The target is a tyrosine-specific protein phosphatase domain-containing protein from Chrysomeloidea.

Target sequence: MKRSTGKFFYFLTFLRLMLSNDPITPYAPWFYTWVEHGQLAAFAWPQTKGNLTYMWNDGIRHIITLSPEKIPDLTDTEFERTYIPIPECHAPTIEDIFKFISTIQFCKKRGLPVGVHCRMGLGRTGVMVAVYLMYFHGMEPIQALRNLRYLRPGSVDSEVQEKCVLEYRPNAKISNDNRIQKITKEGNHLLSLLRGDNRTGVLGPPRKWDIAGISEC

Starting minibinder: MTEEEFEYLLRLMEQFSEFFKRHPESVAEYGATHMPKEDLSPEDQIAFYKLHLDLQEAIKIYDASQ

Co-folded model of the target and the binder:
């Protein structure tokens, strides 16, 4: 830092230029993944106009924002929004989860694909994606975590968030016996859909996979 | 800005520089789209995106203190 004061200001100026770039060409937000294609996508905070345009063109219509500290500017867009603020490194409350599920149910009835995000799209967002898999697809908590982490490596990265997922029990209003049997069959099919070309915002490279071993790089 | 905040900014700037020393081929793609090259491991992508966001915030704090 000594004689590097000139290097410091030069490098800081370079960083300002790099970080202030706001590309208008559509491109996916970081870690953009369809959890269930046409129903729910997860991603990091969509910071740029290019991110929002990409999401709209890819079919997102409703955005669930979980981060009070990172809220996308939707003023010039037609996105609907639900705001469920969860402090960073915290787990959602049961009321937060109810609001998330209710929003998803409402959007499913209207044919509106939903996107969910927080700051990184991994912790708070990961809990809600795991909840989605458990509630709508009947996965057991450990199975939901494993499938989520396979699809989105690094998801649910704090102990309090993992505990929240492992202790969550879907509402008994849904007939668990009939639903579990049906969803177990459909869960295996869902896993094949989740592994398709659903990963456009990177984490792993997009790959096609099928049970017959026809995998493309 | 406190001394701790300034030291944190310096640490982030060093981590940013070290990342691109290890991944020089990602410089152009990052400059164009703020995305790393797709051949990075998920661990490296997560670490870099965290660094990207933390650095934006630290620079905002520094600029507000000037």
């Amino acid at each position: 830092m000594k004689r590097s004061t000139g290097k410091f200001f030069y490098f800081l100026t370079f960083l300002r230029l790099m970080l202030s770039n706001d590309p208008i060409t559509p491109y996916a937000p970081w870690f953009y993944t369809w959890v269930e294609h046409g129903q729910l996508a997860a991603f990091a905070w969509p910071q740029t106009k290019g991110n929002l345009t990409y999401m709209w063109n890819d079919g997102i219509r409703h955005i669930i924002t979980l981060s009070p500290e990172k809220i996308p500017d939707l003023t010039d867009t037609e996105f609907e929004r639900t705001y469920i603020p969860i402090p960073e490194c915290h787990a959602p409350t049961i009321e937060d989860i109810f609001k998330f599920i209710s929003t998803i149910q409402f959007c499913k009835k209207r044919g509106l694909p939903v996107g969910v995000h927080c700051r990184m799209g991994l912790g708070r967002t990961g809990v809600m994606v795991a909840v989605y898999l458990m509630y709508f697809h009947g996965m057991e908590p450990i199975q939901a975590l494993r499938n989520l982490r396979y699809l989105r490596p690094g998801s649910v990265d704090s102990e309090v968030q993992e505990k929240c997922v492992l202790e969550y029990r879907p509402n008994a209003k849904i007939s668990n016996d009939n639903r579990i049997q049906k969803i177990t069959k459909e869960g295996n099919h869902l896993l094949s859909l989740l592994r398709g070309d659903n990963r456009t915002g990177v984490l792993g490279p997009p790959r096609k996979w099928d049970i017959a071993g026809i995998s493309e790089c | 800005m406190t001394e701790e905040e300034f030291e944190y900014l310096l640490r982030l700037m060093e981590q940013f520089s070290e990342f691109f020393k290890r991944h020089p081929e990602s410089v152009a793609e990052y400059g164009a789209t703020h995305m790393p090259k797709e051949d990075l491991s998920p661990e490296d992508q997560i670490a870099f995106y965290k660094l990207h966001l933390d650095l934006q915030e630290a620079i905002k704090i520094y600029d507000a203190s000037q």

All structures and changes in binding described here were predicted by computation, not measured.

Swapping Lys37Leu into the binder's loop raised predicted binding. Neither side chain steadily touched the target, so the benefit was probably indirect. The pose shifted, and the binder's His34 moved its hydrogen bond from the backbone of the target's Met18 to that of Ser20. This variant became the reference.

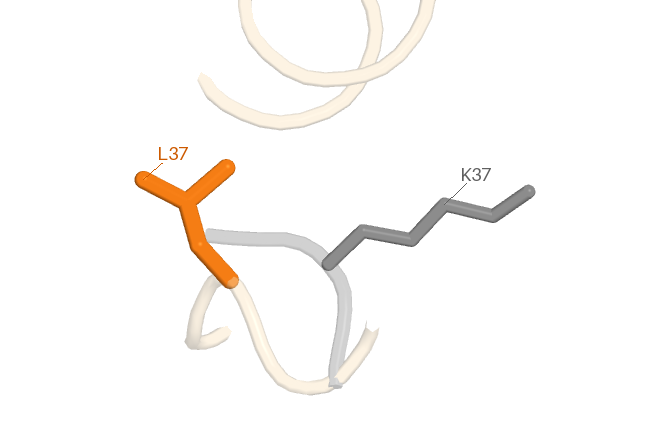
Lys37Leu, with the old side chain gray and the new one orange; target residues, blue in the close-ups, are too distant to appear here. Only one of the repeated predictions is pictured each time, with dashes for its possible hydrogen bonds; the description keeps to bonds found in a majority of the models.

Phe6Leu, in the first helix, brought a steep predicted decline from the reference. The phenylalanine had rested against the target's Arg3 and Phe8, whereas the leucine variant could not be placed confidently. An aromatic ring may matter here.

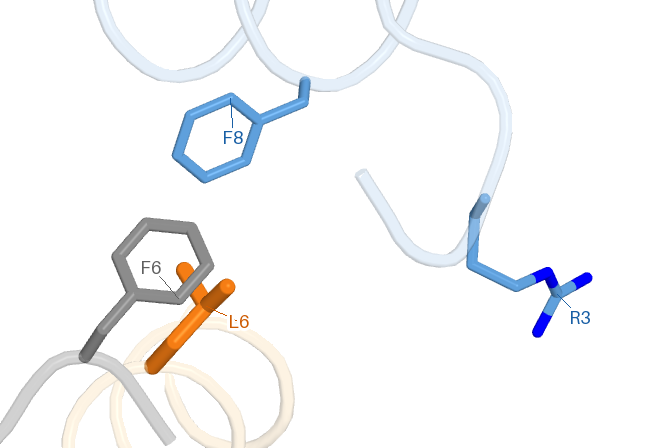
Phe6Leu beside the target's Arg3 and Phe8.

Introducing Phe16Tyr into the same helix lowered the modelled affinity. Phenylalanine had touched the target's Phe11 and Leu15; tyrosine kept only Leu15, and the pose shifted. The added hydroxyl perhaps suited this greasy surface poorly.

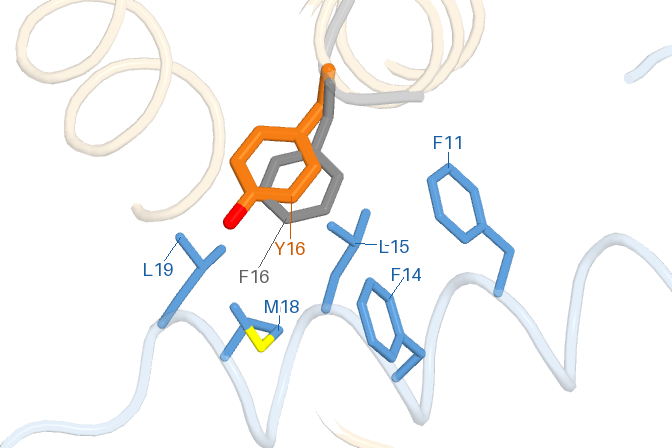
Phe16Tyr near the target's Phe11, Phe14, Leu15, Met18 and Leu19.

With His34Leu, in the loop, predicted binding went down. Leucine settled against the target's Asn21 and Pro23, but its side chain could not replace histidine's hydrogen bond to the Ser20 backbone, which may explain the cost.

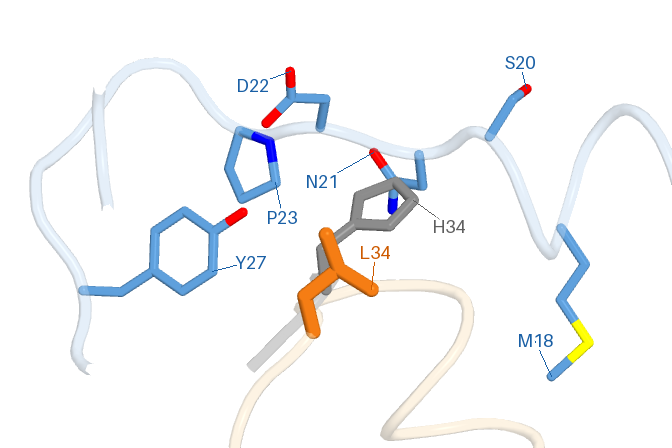
His34Leu near the target's Ser20, Asn21, Pro23 and Tyr27.

Tyr49Glu, in the third helix, fell far below the reference in computed affinity. Tyrosine had nestled among the target's Trp30, Phe31 and Met120, and without it no reliable pose emerged. A charged carboxylate was probably a poor substitute for a broad ring in such nonpolar surroundings.

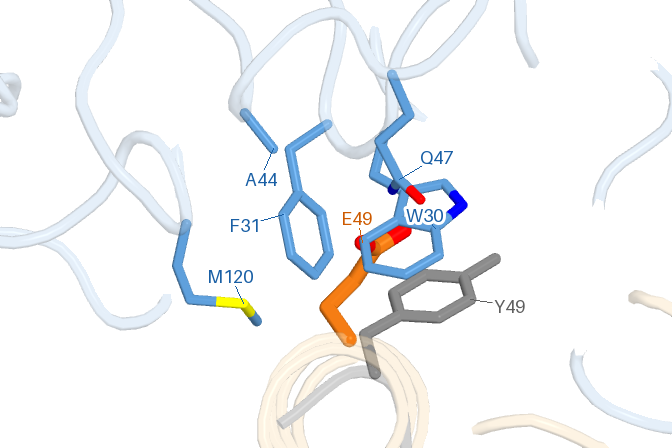
Tyr49Glu, overlaid on the earlier pose, with the target's Trp30, Phe31, Ala44 and Met120.

Putting Phe20Gln into the first helix raised the expected affinity. Phenylalanine had made no lasting contact, and glutamine only grazed the target's Phe11 and Phe14. With some packing also lost elsewhere, the contacts did not explain the gain. The swap joined Leu37 in the reference.

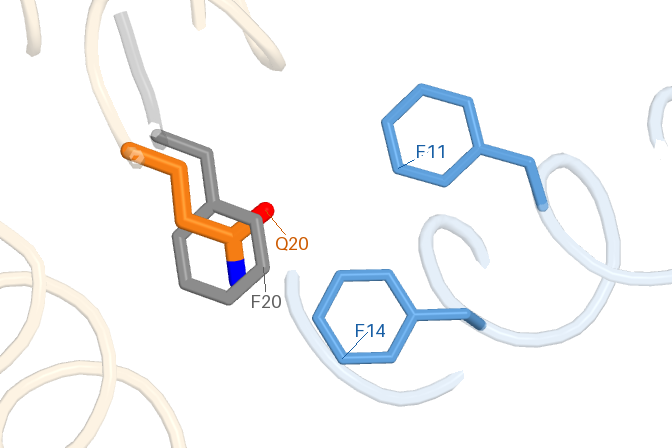
Phe20Gln beside the target's Phe11 and Phe14.

For Phe16Leu, predicted binding dropped. In the current reference, the binder's ring spanned the target's Phe11, Phe14, Leu15 and Met18, while leucine reached only Leu15 and Met18. Taken with the tyrosine result, this suggested a preference for a side chain both broad and wholly nonpolar.

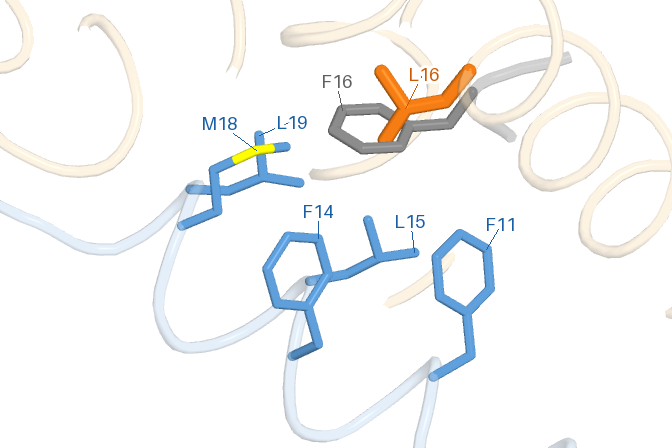
Phe16Leu among the target's Phe11, Phe14, Leu15 and Met18.

The next variant combined Gln15Glu in the first helix with Lys50Phe and Glu57Asp in the third, and improved on the reference's predicted affinity. The binder's position 15 made no steady contact either way. Its Lys50 had packed against the target's Met120 but sat close to the like-charged Arg119; phenylalanine removed that charge and only brushed both residues. The shorter Asp57 formed salt bridges with the target's Lys70 and Arg119, where Glu57 had held no steady partner in the reference.

Better charge matching was a plausible cause, though no swap could be credited alone. The binder's Tyr30, Pro36 and Leu37 also came to rest on the target's Trp30, as its His52 and Leu53 left that ring. All three swaps were carried forward.

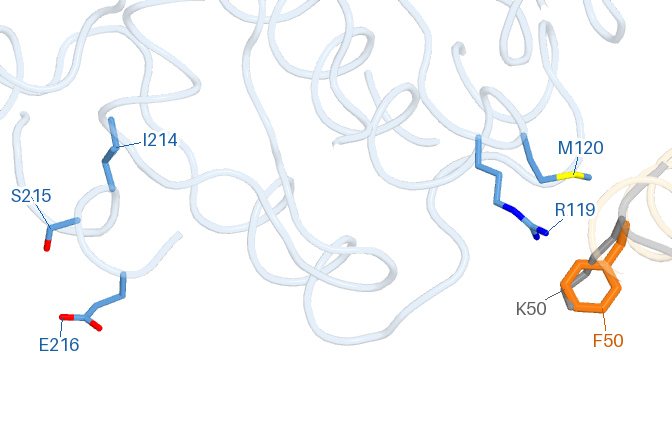
Lys50Phe near the target's Arg119 and Met120.

Introducing Met35Thr into the loop left modelled affinity about the same. Both side chains leaned on the target's Tyr27, so methionine's length appeared unnecessary there. The reference kept its methionine.

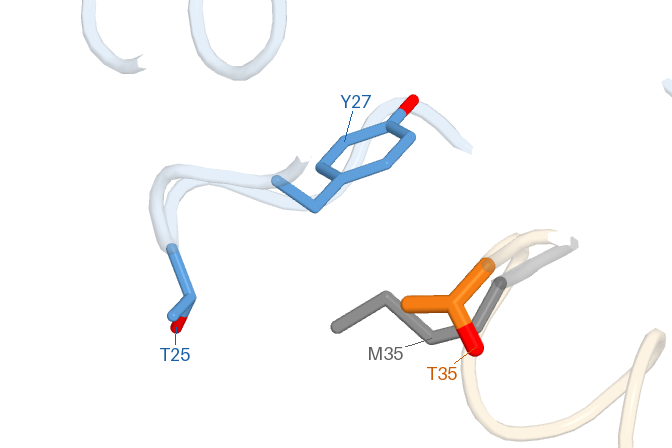
Met35Thr beside the target's Thr25 and Tyr27.

With Tyr8Arg in the first helix and His34Ala and Ser41Pro in the loop, predicted binding fell sharply. The binder's positions 8 and 41 had no steady target contact before or after, and alanine still touched the target's Asn21 and Pro23, as histidine did in this reference. The binder's Gln45 lost the target's Phe31, but the contacts neither explained so large a drop nor singled out a swap.

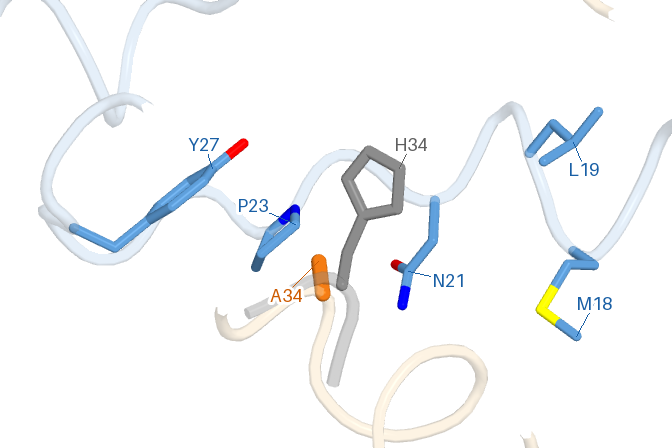
His34Ala near the target's Met18, Asn21, Pro23 and Tyr27.

Met13Asn, in the first helix, produced a large decline in computed affinity. Methionine had fitted among the target's Phe8, Phe11, Leu12 and Leu15, and asparagine retained only Phe11. A short, polar side chain presumably could not fill this hydrophobic patch.

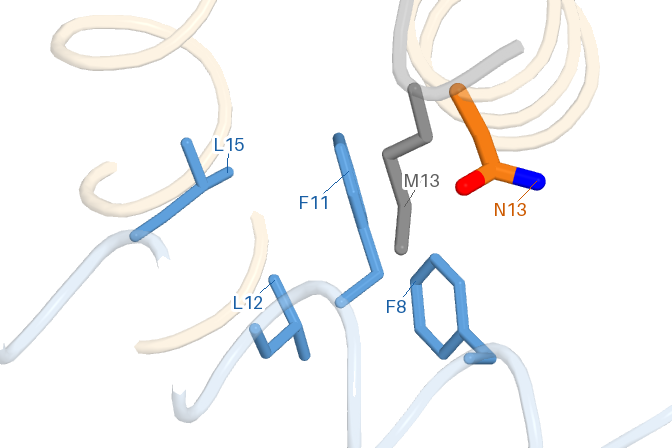
Met13Asn among the target's Phe8, Phe11, Leu12 and Leu15.

Introducing Leu55Ala into the third helix greatly lowered the expected affinity. Leucine had bridged the target's Leu15 and Leu19, while alanine reached only Leu15. The binder's Met13 also lost its hold on the target's Leu12 and Leu15, suggesting that Leu55 supported the packing around it.

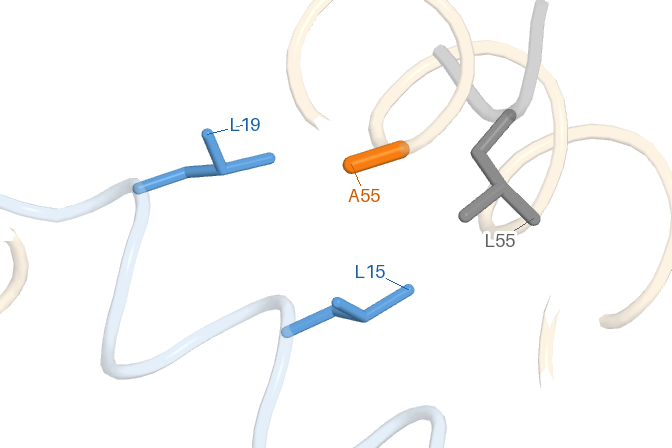
Leu55Ala beside the target's Leu15 and Leu19.

With Phe6Trp, predicted binding went down. Tryptophan kept the contact with the target's Phe8 and added Arg3, which also gained a salt bridge from the binder's Glu3, while the binder's Leu53 lost the target's Met120. These changes offered no clear explanation. Still, the larger ring cost less than leucine had, and phenylalanine seemed the best fit of the three.

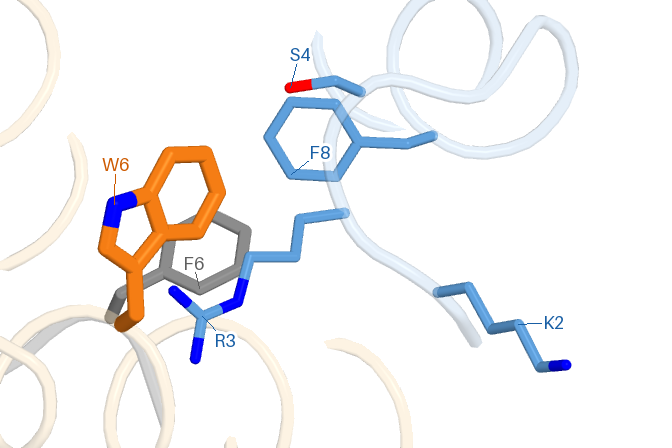
Phe6Trp near the target's Lys2, Arg3, Ser4 and Phe8.

Tyr49Ala ranked far below the reference in modelled affinity. Alanine still touched the target's Trp30 and Phe31 but no longer reached Ala44 or Met120, and the binder's Tyr30, Pro36 and Leu37 came away from Trp30. Since an uncharged replacement also fared badly, losing the ring itself probably mattered in both Tyr49 variants.

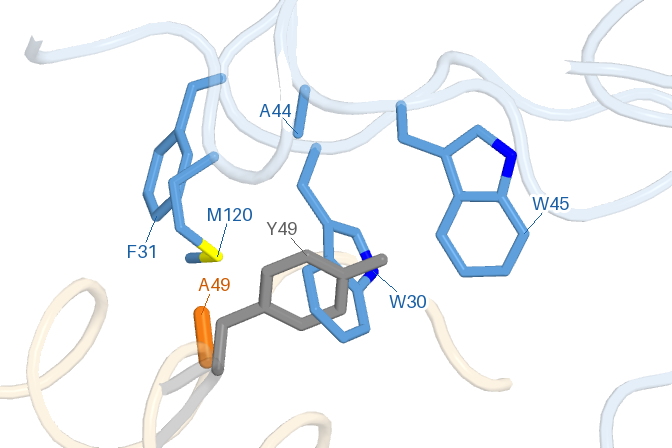
Tyr49Ala among the target's Trp30, Phe31, Ala44, Trp45 and Met120.

Placing Met13Tyr in the binder cut its predicted affinity severely. Tyrosine kept methionine's contacts with the target's Phe8 and Phe11 but lost Leu12 and Leu15. Bulk alone was apparently not enough: methionine's flexible, nonpolar chain seemed to follow this surface better than either asparagine or a rigid ring.

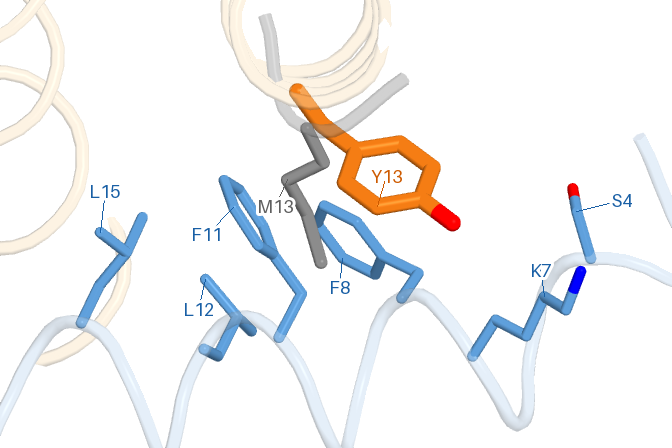
Met13Tyr among the target's Phe8, Phe11, Leu12 and Leu15.

When Met13Tyr was combined with Gln56Thr and Asp63Gln in the third helix, predicted binding was again far weaker than the reference's. The pose shifted, and tyrosine touched the target's Lys7, Phe8 and Phe11 but missed both leucines. The binder's Gln56 had hydrogen-bonded to the target's Gln47 and Leu19 backbone, whereas threonine merely skimmed Gln47. Glutamine at 63 gave up aspartate's salt bridge with the target's Arg16. Because Met13Tyr was so damaging alone, the cost of the other swaps remained unknown.

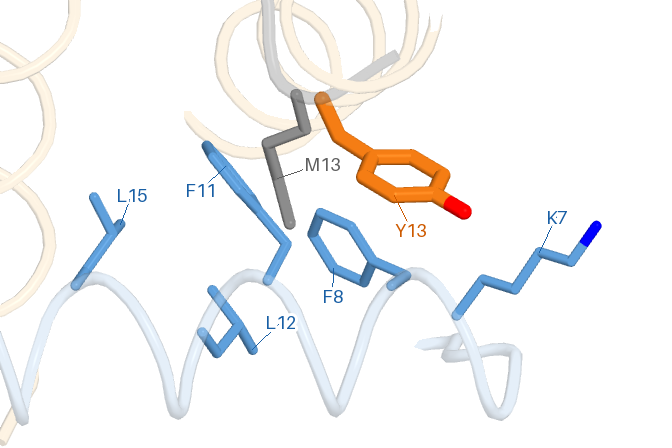
Met13Tyr near the target's Lys7, Phe8, Phe11, Leu12 and Leu15.

The best design carried Gln15Glu, Phe20Gln, Lys37Leu, Lys50Phe and Glu57Asp. It was predicted to bind far better than the starting minibinder, with a confidently modelled interface.

Its sequence: MTEEEFEYLLRLMEEFSEFQKRHPESVAEYGATHMPLEDLSPEDQIAFYFLHLDLQDAIKIYDASQ

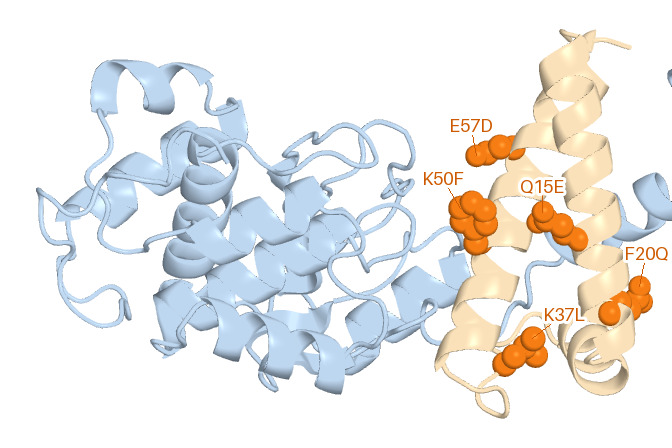
The final complex, with the target pale blue, the binder pale orange and the side chains changed from the start as orange spheres.

For this target, the predictions favored close nonpolar packing on two patches. Along the target's helical face from Phe8 to Leu19, the preferred binder side chains were phenylalanine at 6 and 16, flexible methionine at 13 and leucine at 55. Around the target's Trp30, Phe31, Ala44 and Met120, they favored the broad ring of the binder's Tyr49. In the binder's loop, histidine was preferred to leucine at 34, leucine beat lysine at 37, and 35 tolerated threonine.

The best model also matched the target's positive charges, with the binder's Asp54 and Asp57 at Arg119, Asp57 at Lys70 and Asp63 at Arg16, although none of these pairs was tested alone. The predictions argued against shrinking the nonpolar anchors, making them more polar or giving them bulkier rings, and, more tentatively, against placing a positive charge beside the target's Arg119.